Scientist: The target is a DUF427 domain-containing protein: MAINLERQWFDGLAHLRYAATPKRISARLDGQTVLDTRDALLVYEPRRIVPWYAVPPDDLHLDLTEHDPAPVPELRAPVLPPHHNEWHTVPGRSLHLDGHGEVAFRPDEPELGGRVVVHWEPFEWLEEDEPVMGHPHDPFKRIDVLRSDRHVRVEVGGVTVAESSRPMMLVETSLPVRWYLPREDVRTDLLTPSETHTVCAYKGVASYLSADGAPDVAWFYPEPLHDALPVKDLVCFWRAATVFVDGEAVDTSMPGG

The starting minibinder is: SIKEERDKFFDDLEEEYFEVIQEMKKEGKSDDEIFAAKMMKFQQMFDGYQYFAVASGNRFLPF

A model of the two together, with the target as the first chain:
């Protein structure tokens, strides 16, 4: 009997999932190391798609007090908004740090061995000696960047703003394919720098470009992290742009629009 | 507010997702066809997360 791995992953979202990590995980609060452990697990509560570190409580050097978890709003989406570490989908105990509210959670699940899942904020995180942005690295996330000879043409407001037969194809686990275009093949005279920046835990800090009537219609990574080095300074269009690949439009529009 | 717009967007997406899946089941679509539709809706959700991160100034993407 064959197994479709994407279906298996999607069906798994109904469950608490965890994986071992060989990495040393450390955290600082206000410049002081409060965690330094080699015994972390990566934990995904039901309906979460990124992991959070679960650590032995003896390794977490904070004076925490135990509380009942706060009520979670009723949400119908299959995946929870990622910025709410305090929204829990399994039973457990909320752990509070004076002046910070909940900063950790101890699930009742015995397979976690009493480990506590630590909030991202307000800590500064390292995996080994690498600073980590956004959330823990997921060992099951793949970013695969490929040279391609497919023809990519991009329109904004009916105007061709880019056209290339040498795109980089970025294939990322669970995400749409993204086409990154050399700047030489982009009408940069039609684009203006934006002050908008976003942070991907794997690719780094994206800078954005706007076109008339299409704010933040494209992004690029001027100083990408390792997984995105091959797309350094290349331009990726989305939402208000229409992207044609070998003459066929790919839908990058916002859902519902 | 951006928060209200975001919440409405994901609520509407979930309703559309549920309705599409129920209709496909009533039409007798295969499990594979239904799963492909689920994955399309899931990918649309990611574009929503990026859009609302940008719109709200929440810099960190969930992926």
């Amino acid at each position: 009997m064959a197994i479709n791995l994407e279906r298996q992953w999607f069906d798994g979202l109904a469950h608490l999932r965890y994986a071992a990590t060989p990495k040393r995980i450390s955290a600082r609060l206000d410049g002081q190391t409060v965690l330094d452990t080699r015994d972390a697990l990566l934990v995904y509560e039901p309906r979460r798609i990124v992991p959070w570190y679960a650590v032995p409580p003896d390794d977490l050097h904070l004076d925490l007090t135990e509380h009942d978890p706060a009520p979670v709003p009723e949400l119908r989406a299959p995946v929870l908004p990622p910025h709410h570490n305090e929204w829990h989908t399994v039973p457990g105990r909320s752990l509070h740090l004076d002046g910070h509210g909940e900063v950790a959670f101890r699930p009742d699940e015995p397979e976690l061995g009493g480990r506590v899942v630590v909030h991202w904020e307000p800590f500064e995180w390292l995996e080994e000696d690498e600073p980590v942005m956004g959330h823990p690295h997921d060992p099951f996330k793949r970013i695969d960047v490929l040279r391609s000879d497919r023809h990519v043409r991009v329109e904004v407001g009916g105007v061709t703003v880019a056209e290339s037969s040498r795109p980089m194809m970025l294939v990322e686990t669970s995400l749409p394919v993204r086409w990154y275009l050399p700047r030489e093949d982009v009408r940069t005279d039609l684009l203006t720098p934006s002050e908008t920046h976003t942070v991907c835990a794997y690719k780094g800090v994206a800078s954005y470009l706007s076109a008339d009537g299409a704010p933040d219609v494209a992004w690029f990574y001027p100083e990408p992290l390792h997984d995105a080095l091959p797309v350094k300074d290349l331009v990726c269009f989305w939402r208000a742009a229409t992207v044609f690949v070998d003459g066929e439009a790919v839908d990058t529009s916002m859902p519902g629009g | 507010s951006i928060k209200e717009e975001r919440d409405k967007f994901f609520d509407d997406l979930e309703e559309e997702y549920f309705e599409v899946i129920q209709e496909m089941k009533k039409e007798g679509k295969s499990d594979d066809e239904i799963f492909a539709a689920k994955m399309m809706k899931f990918q649309q959700m990611f574009d929503g997360y990026q859009y609302f991160a940008v719109a709200s100034g929440n810099r960190f993407l969930p992926f």

All structures and binding outcomes here are computed, not measured.

How does a binder with leucine in place of Phe42 and glycine in place of Arg59 compare with the start?

Colleague: It is predicted to bind more tightly and becomes the parent. On helix 2, Leu42 keeps target Trp9, Phe10 and Val79, trading Ile49 for Pro78. Gly59, in the binder's loop, loses arginine's backbone hydrogen bond to target Val199. The pose shifts, and neither substitution can be credited alone.

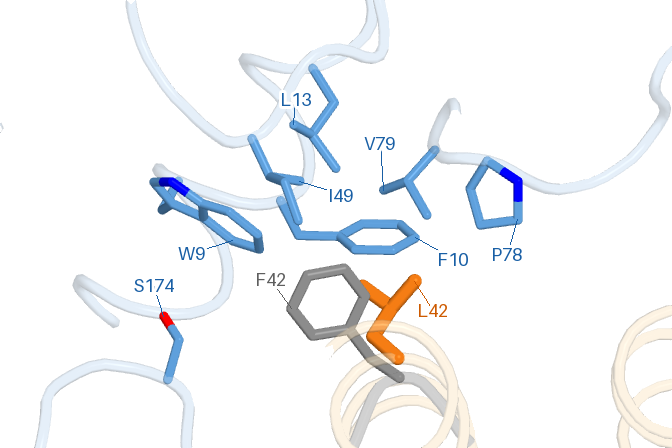
Leucine (orange) in place of Phe42 (gray), with target Trp9, Phe10 and Val79 (blue). The close-ups each come from a single predicted structure, whose polar contacts are dashed; some don't hold up in repeat predictions, and the text doesn't count them.

Scientist: Is phenylalanine in place of Lys38, with arginine in place of Gln50, a downgrade?

Colleague: Yes, a large predicted downgrade. The parent's Lys38 rests against target Phe10, and its Gln50 grazes target Val199. The variant cannot be placed reliably, so the cause is unclear.

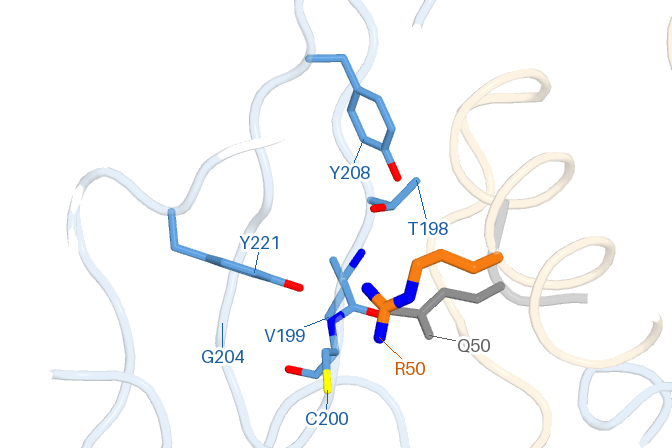
Arginine in place of Gln50, overlaid on the parent's pose near target Val199 and Tyr208.

Scientist: How do serine in place of Phe46 and glutamate in place of Tyr51 affect the bound state?

Colleague: It is predicted to be destabilised. Phe46 nestles among target Trp9, Ile49, Val79 and Leu175, whereas serine only brushes Leu175. Glu51 forms a salt bridge with target Arg239 but loses tyrosine's other partners. Lost aromatic packing probably outweighs that pairing.

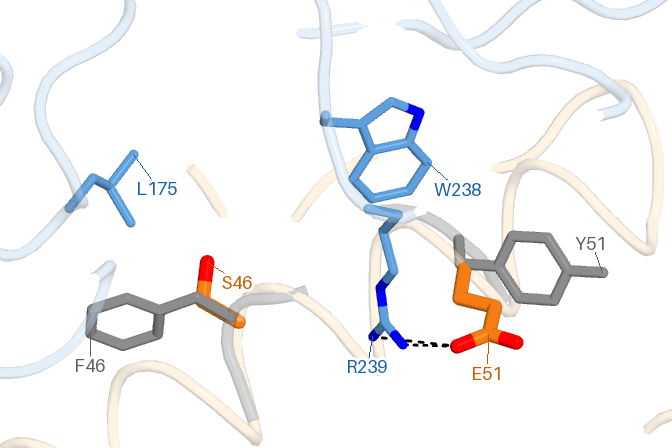
Serine in place of Phe46 and glutamate in place of Tyr51, parent overlaid, near target Leu175 and Arg239.

Scientist: Describe binding with aspartate in place of Phe18 and isoleucine in place of Phe60.

Colleague: It is modelled as weaker than the parent's. Asp18, on helix 1, adds a salt bridge to the existing contact with target Arg76, and Ile60 reaches target Gly134 where phenylalanine has no stable partner. These gains don't explain the decline.

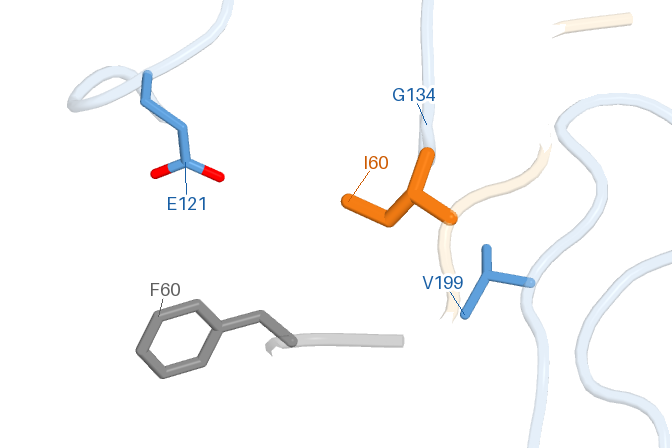
Isoleucine in place of Phe60, parent overlaid, near target Gly134.

Scientist: Should lysine in place of Phe35, with serine in place of Phe46, count as a downgrade?

Colleague: Yes, a severe one in the predictions, with no dependable pose. Phe35 normally lies against target Glu6, Arg7 and Phe10. Removing its ring and Phe46's plausibly strips helix 2 of hydrophobic anchors.

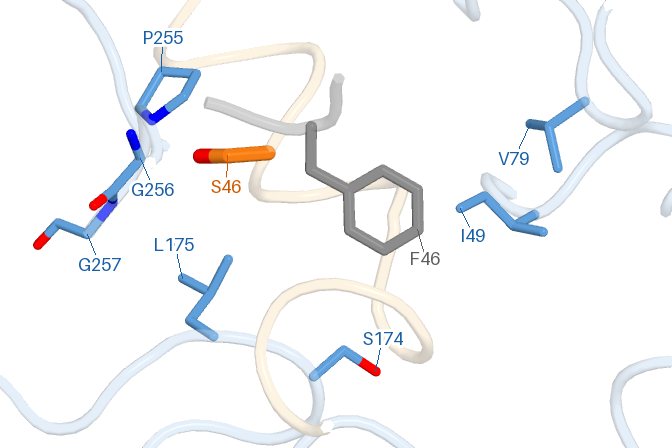
Serine in place of Phe46, with target Ile49 and Leu175.

Scientist: What does phenylalanine in place of Met45 do to the bound state?

Colleague: Its computed stability is essentially unaltered, so the parent stays. The ring keeps methionine's contacts with target Ala77 and Val79 and adds Pro78, but binder Leu42 loses that same proline, perhaps cancelling the gain.

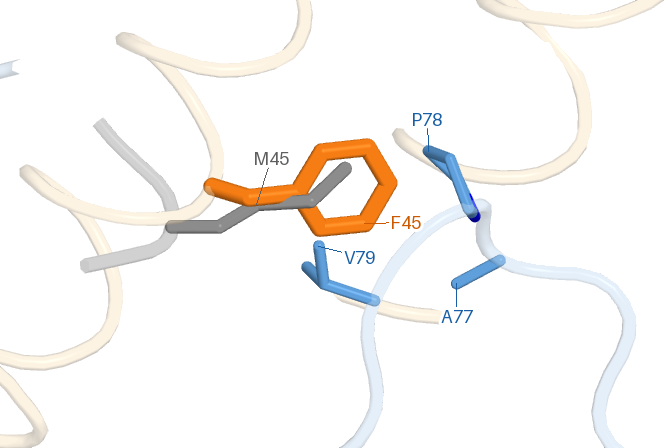
Phenylalanine in place of Met45, with target Ala77, Pro78 and Val79.

Scientist: How does the variant with tyrosine in place of Asp31 and valine in place of Tyr49 bind?

Colleague: Far more weakly, by prediction, and its placement is uncertain. Asp31 only skims target Arg7, while Tyr49 covers target Leu80, Pro81 and Pro82, making the lost ring the likelier cause.

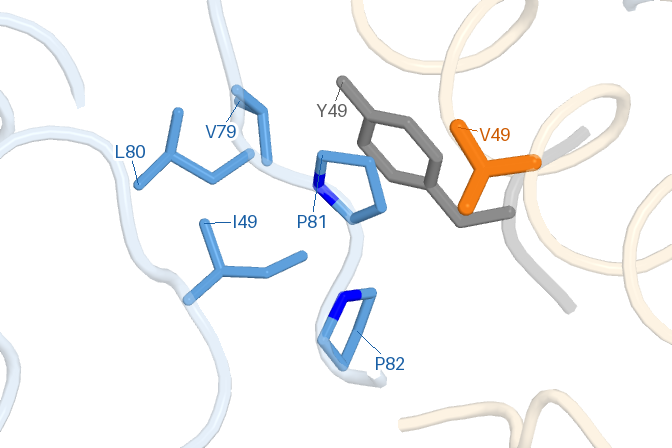
Valine in place of Tyr49, with target Leu80, Pro81 and Pro82.

Scientist: Is lysine in place of Met40, with valine in place of Phe60, a downgrade?

Colleague: No, a predicted upgrade, and both carry forward. Position 40 moves from target Asp251 to Met254, and Val60 meets target Gly134, unlike phenylalanine. Helix 1 also gains contacts as the binder shifts, so the benefit may be indirect.

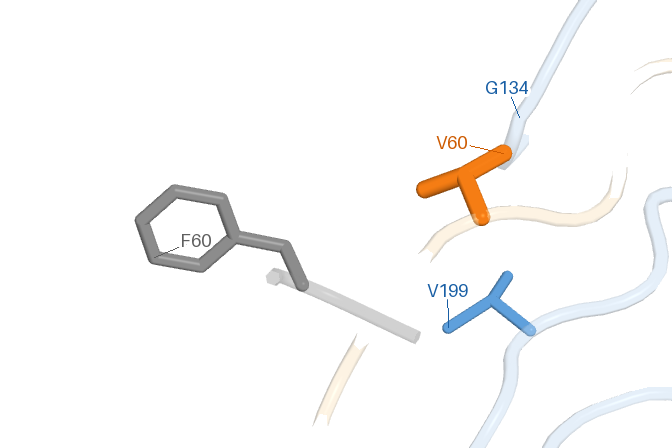
Valine in place of Phe60, parent overlaid, near target Gly134 and Val199.

Scientist: How would you characterise the impact of glutamate in place of Tyr17 and phenylalanine in place of Met45?

Colleague: The modelled complex is greatly destabilised. Tyr17 spans target Arg76, Ala77 and Pro78, while glutamate scarcely reaches Pro78. Position 45 swaps target Val79 for Ala77. A carboxylate probably cannot replace tyrosine's broad face on this loop.

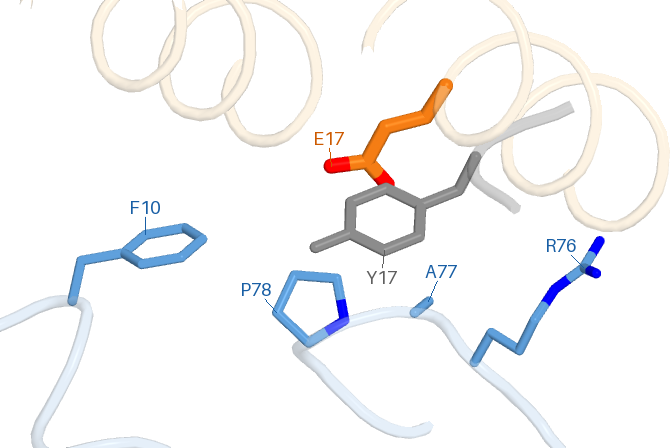
Glutamate in place of Tyr17, with target Arg76, Ala77 and Pro78.

Scientist: Describe binding with just phenylalanine in place of Met45 on this parent.

Colleague: It is predicted to be tighter, making this the new parent. Methionine touches only target Val79; the ring adds Ala77, and binder Phe10 gains target Pro81 and Pro82. The same substitution is neutral on the earlier parent, so context matters. This also implicates Glu17 in the preceding loss.

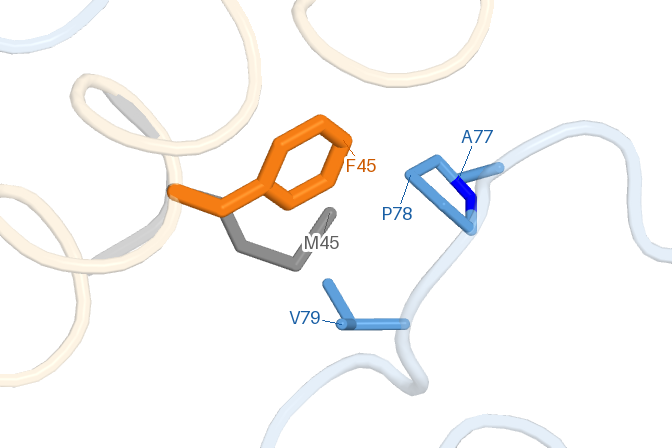
Phenylalanine in place of Met45, beside target Ala77 and Val79.

Scientist: Would tryptophan in place of binder Phe10, with leucine in place of Phe45, be a downgrade?

Colleague: Yes, a large one is expected. Trp10 extends contact from target Pro81 and Pro82 to Val79 and Leu80, but Leu45 nearly lets go of target Ala77 and Val79. Branched leucine may fit poorly, though tryptophan's bulk could also contribute.

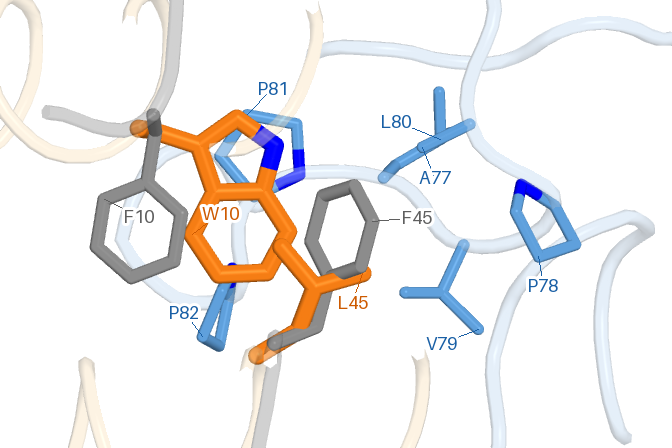
Tryptophan in place of binder Phe10 and leucine in place of Phe45, along target Ala77 to Pro82.

Scientist: How do leucine in place of Phe46 and aspartate in place of Ser56 affect the complex?

Colleague: It is computed to be less stable. Leu46 keeps target Ile49 but loses Ser174 and Leu175, while neither residue at 56 makes lasting contact. Leucine seems too short to span this hydrophobic patch.

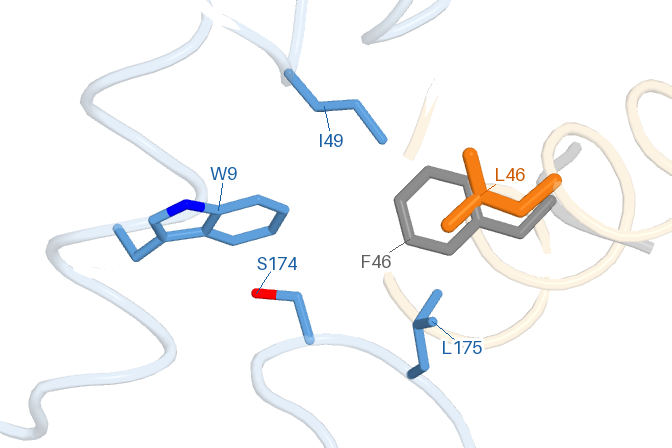
Leucine in place of Phe46, with target Ile49, Ser174 and Leu175.

Scientist: How does arginine in place of Leu61, with tyrosine in place of Pro62, compare with the parent?

Colleague: Predicted binding is weaker. Leu61 sits against target Thr198 and Val199, pairing backbones with the latter; arginine instead hydrogen-bonds to target Glu121. Tyr62 loses proline's faint contacts. The loop has probably lost a tether.

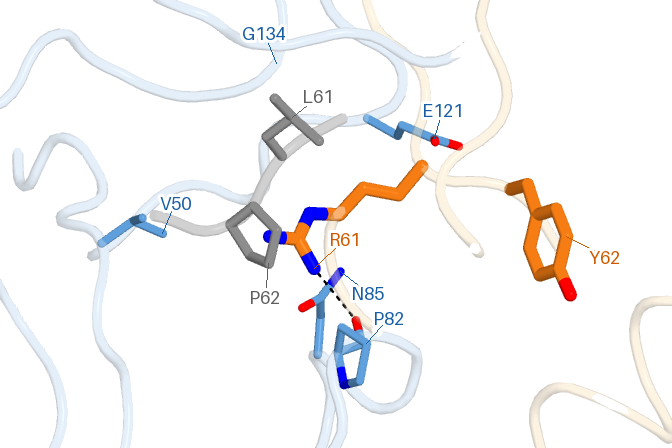
Arginine in place of Leu61 and tyrosine in place of Pro62, parent overlaid, near target Val50 and Glu121.

Scientist: Is aspartate in place of Phe18, with threonine in place of Gly57, a step down?

Colleague: Yes, a steep one by prediction. Position 18 loses target Arg76, with no salt bridge this time, and position 57 loses its backbone hydrogen bond to target His197. Threonine may resist a loop conformation that glycine allows, but the effects aren't separated.

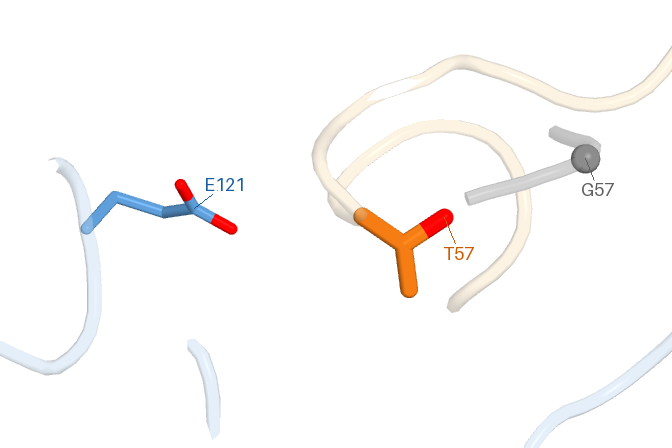
Threonine in place of Gly57, parent overlaid, with target Glu121.

Scientist: What is the impact of glutamate in place of Asp32 and isoleucine in place of Tyr49?

Colleague: The modelled bound state is strongly destabilised. Despite keeping the charge, Glu32 loses the salt bridge to target Arg7, suggesting that length matters. Ile49 retains target Pro82 but lacks tyrosine's hydrogen bond to the target Leu80 backbone.

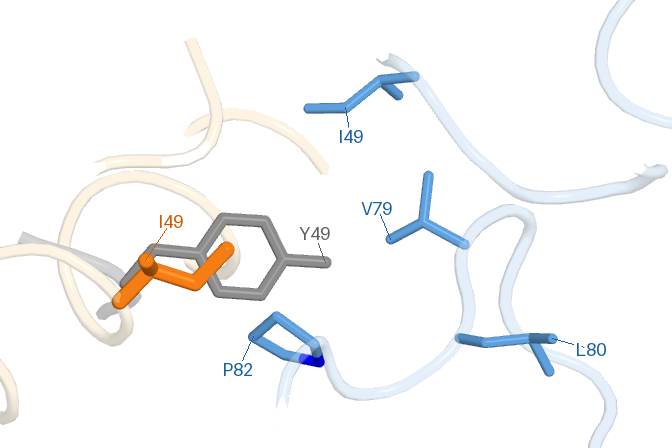
Isoleucine in place of Tyr49, with target Leu80 and Pro82.

Scientist: Describe binding with leucine in place of Tyr49.

Colleague: It is expected to be weaker. Leucine also keeps target Pro82 and loses the bond to Leu80. With other contacts unchanged, this points to the value of tyrosine's hydroxyl-bearing ring.

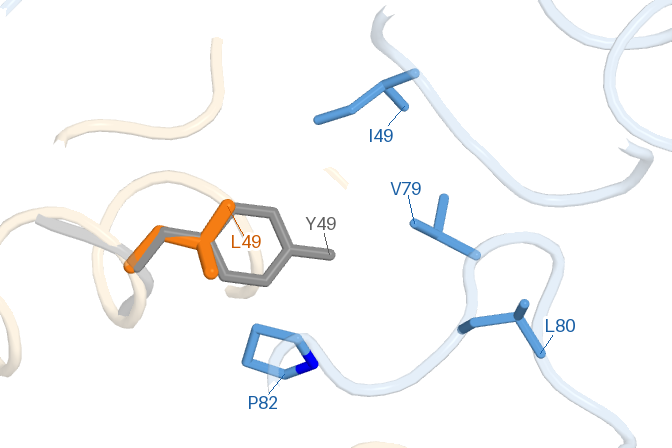
Leucine in place of Tyr49, with target Leu80 and Pro82.

Scientist: Is valine in place of Phe63 a downgrade?

Colleague: Yes, a predicted downgrade. Both side chains touch target Leu175, but the pose shifts and binder Glu14 loses its hydrogen bond to target Ala77. The smaller terminal residue may seat the binder differently.

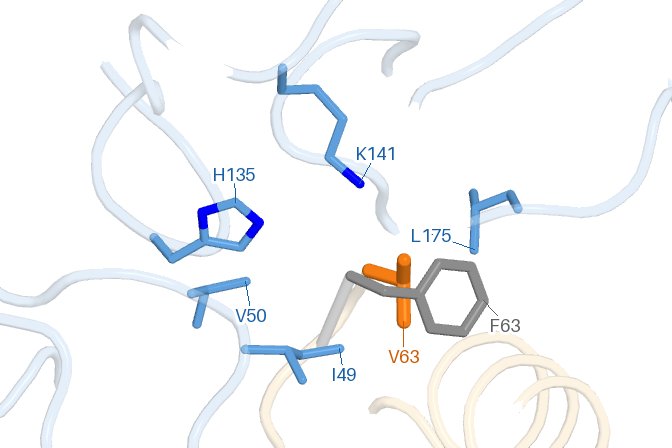
Valine in place of Phe63, with target Ile49 and Leu175.

Scientist: Which design ranks best overall?

Colleague: The one carrying Lys40, Leu42, Phe45, Gly59 and Val60, which has a confidently modelled interface and is predicted to bind far better than the start: SIKEERDKFFDDLEEEYFEVIQEMKKEGKSDDEIFAAKMKKLQQFFDGYQYFAVASGNGVLPF

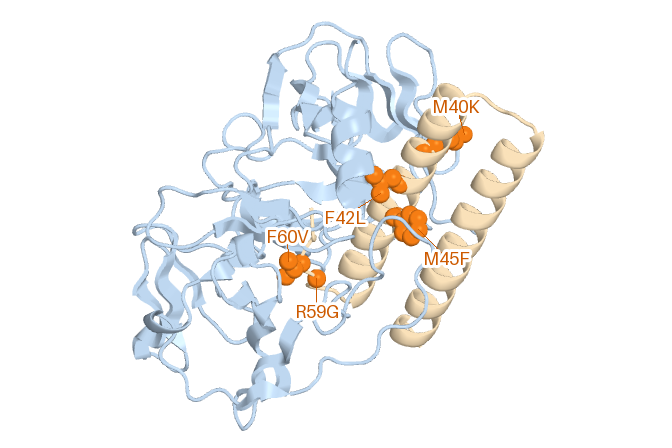
The final complex, with the target pale blue, the binder pale orange and side chains that differ from the start as orange spheres.

Scientist: What does this target want from a binder?

Colleague: The predictions favor a hydrophobic face on helix 2: Phe35 and Leu42 around target Phe10, Phe45 on target Ala77 and Val79, and Phe46 across target Ile49 and Leu175. They favor aromatics along the target's Arg76 to Pro82 loop, particularly binder Tyr17 and the hydrogen-bonding Tyr49, and a short acid at 32 facing target Arg7. The binder's loop does best with Gly57, Gly59 and Leu61 pairing backbones with the target's His197 to Val199 strand, and Phe63 on target Leu175.

They disfavor shrinking those aromatics or exchanging them for charges, even when a salt bridge forms. Single substitutions support the preferences at binder positions 45, 49 and 63; the rest are inferred from paired changes.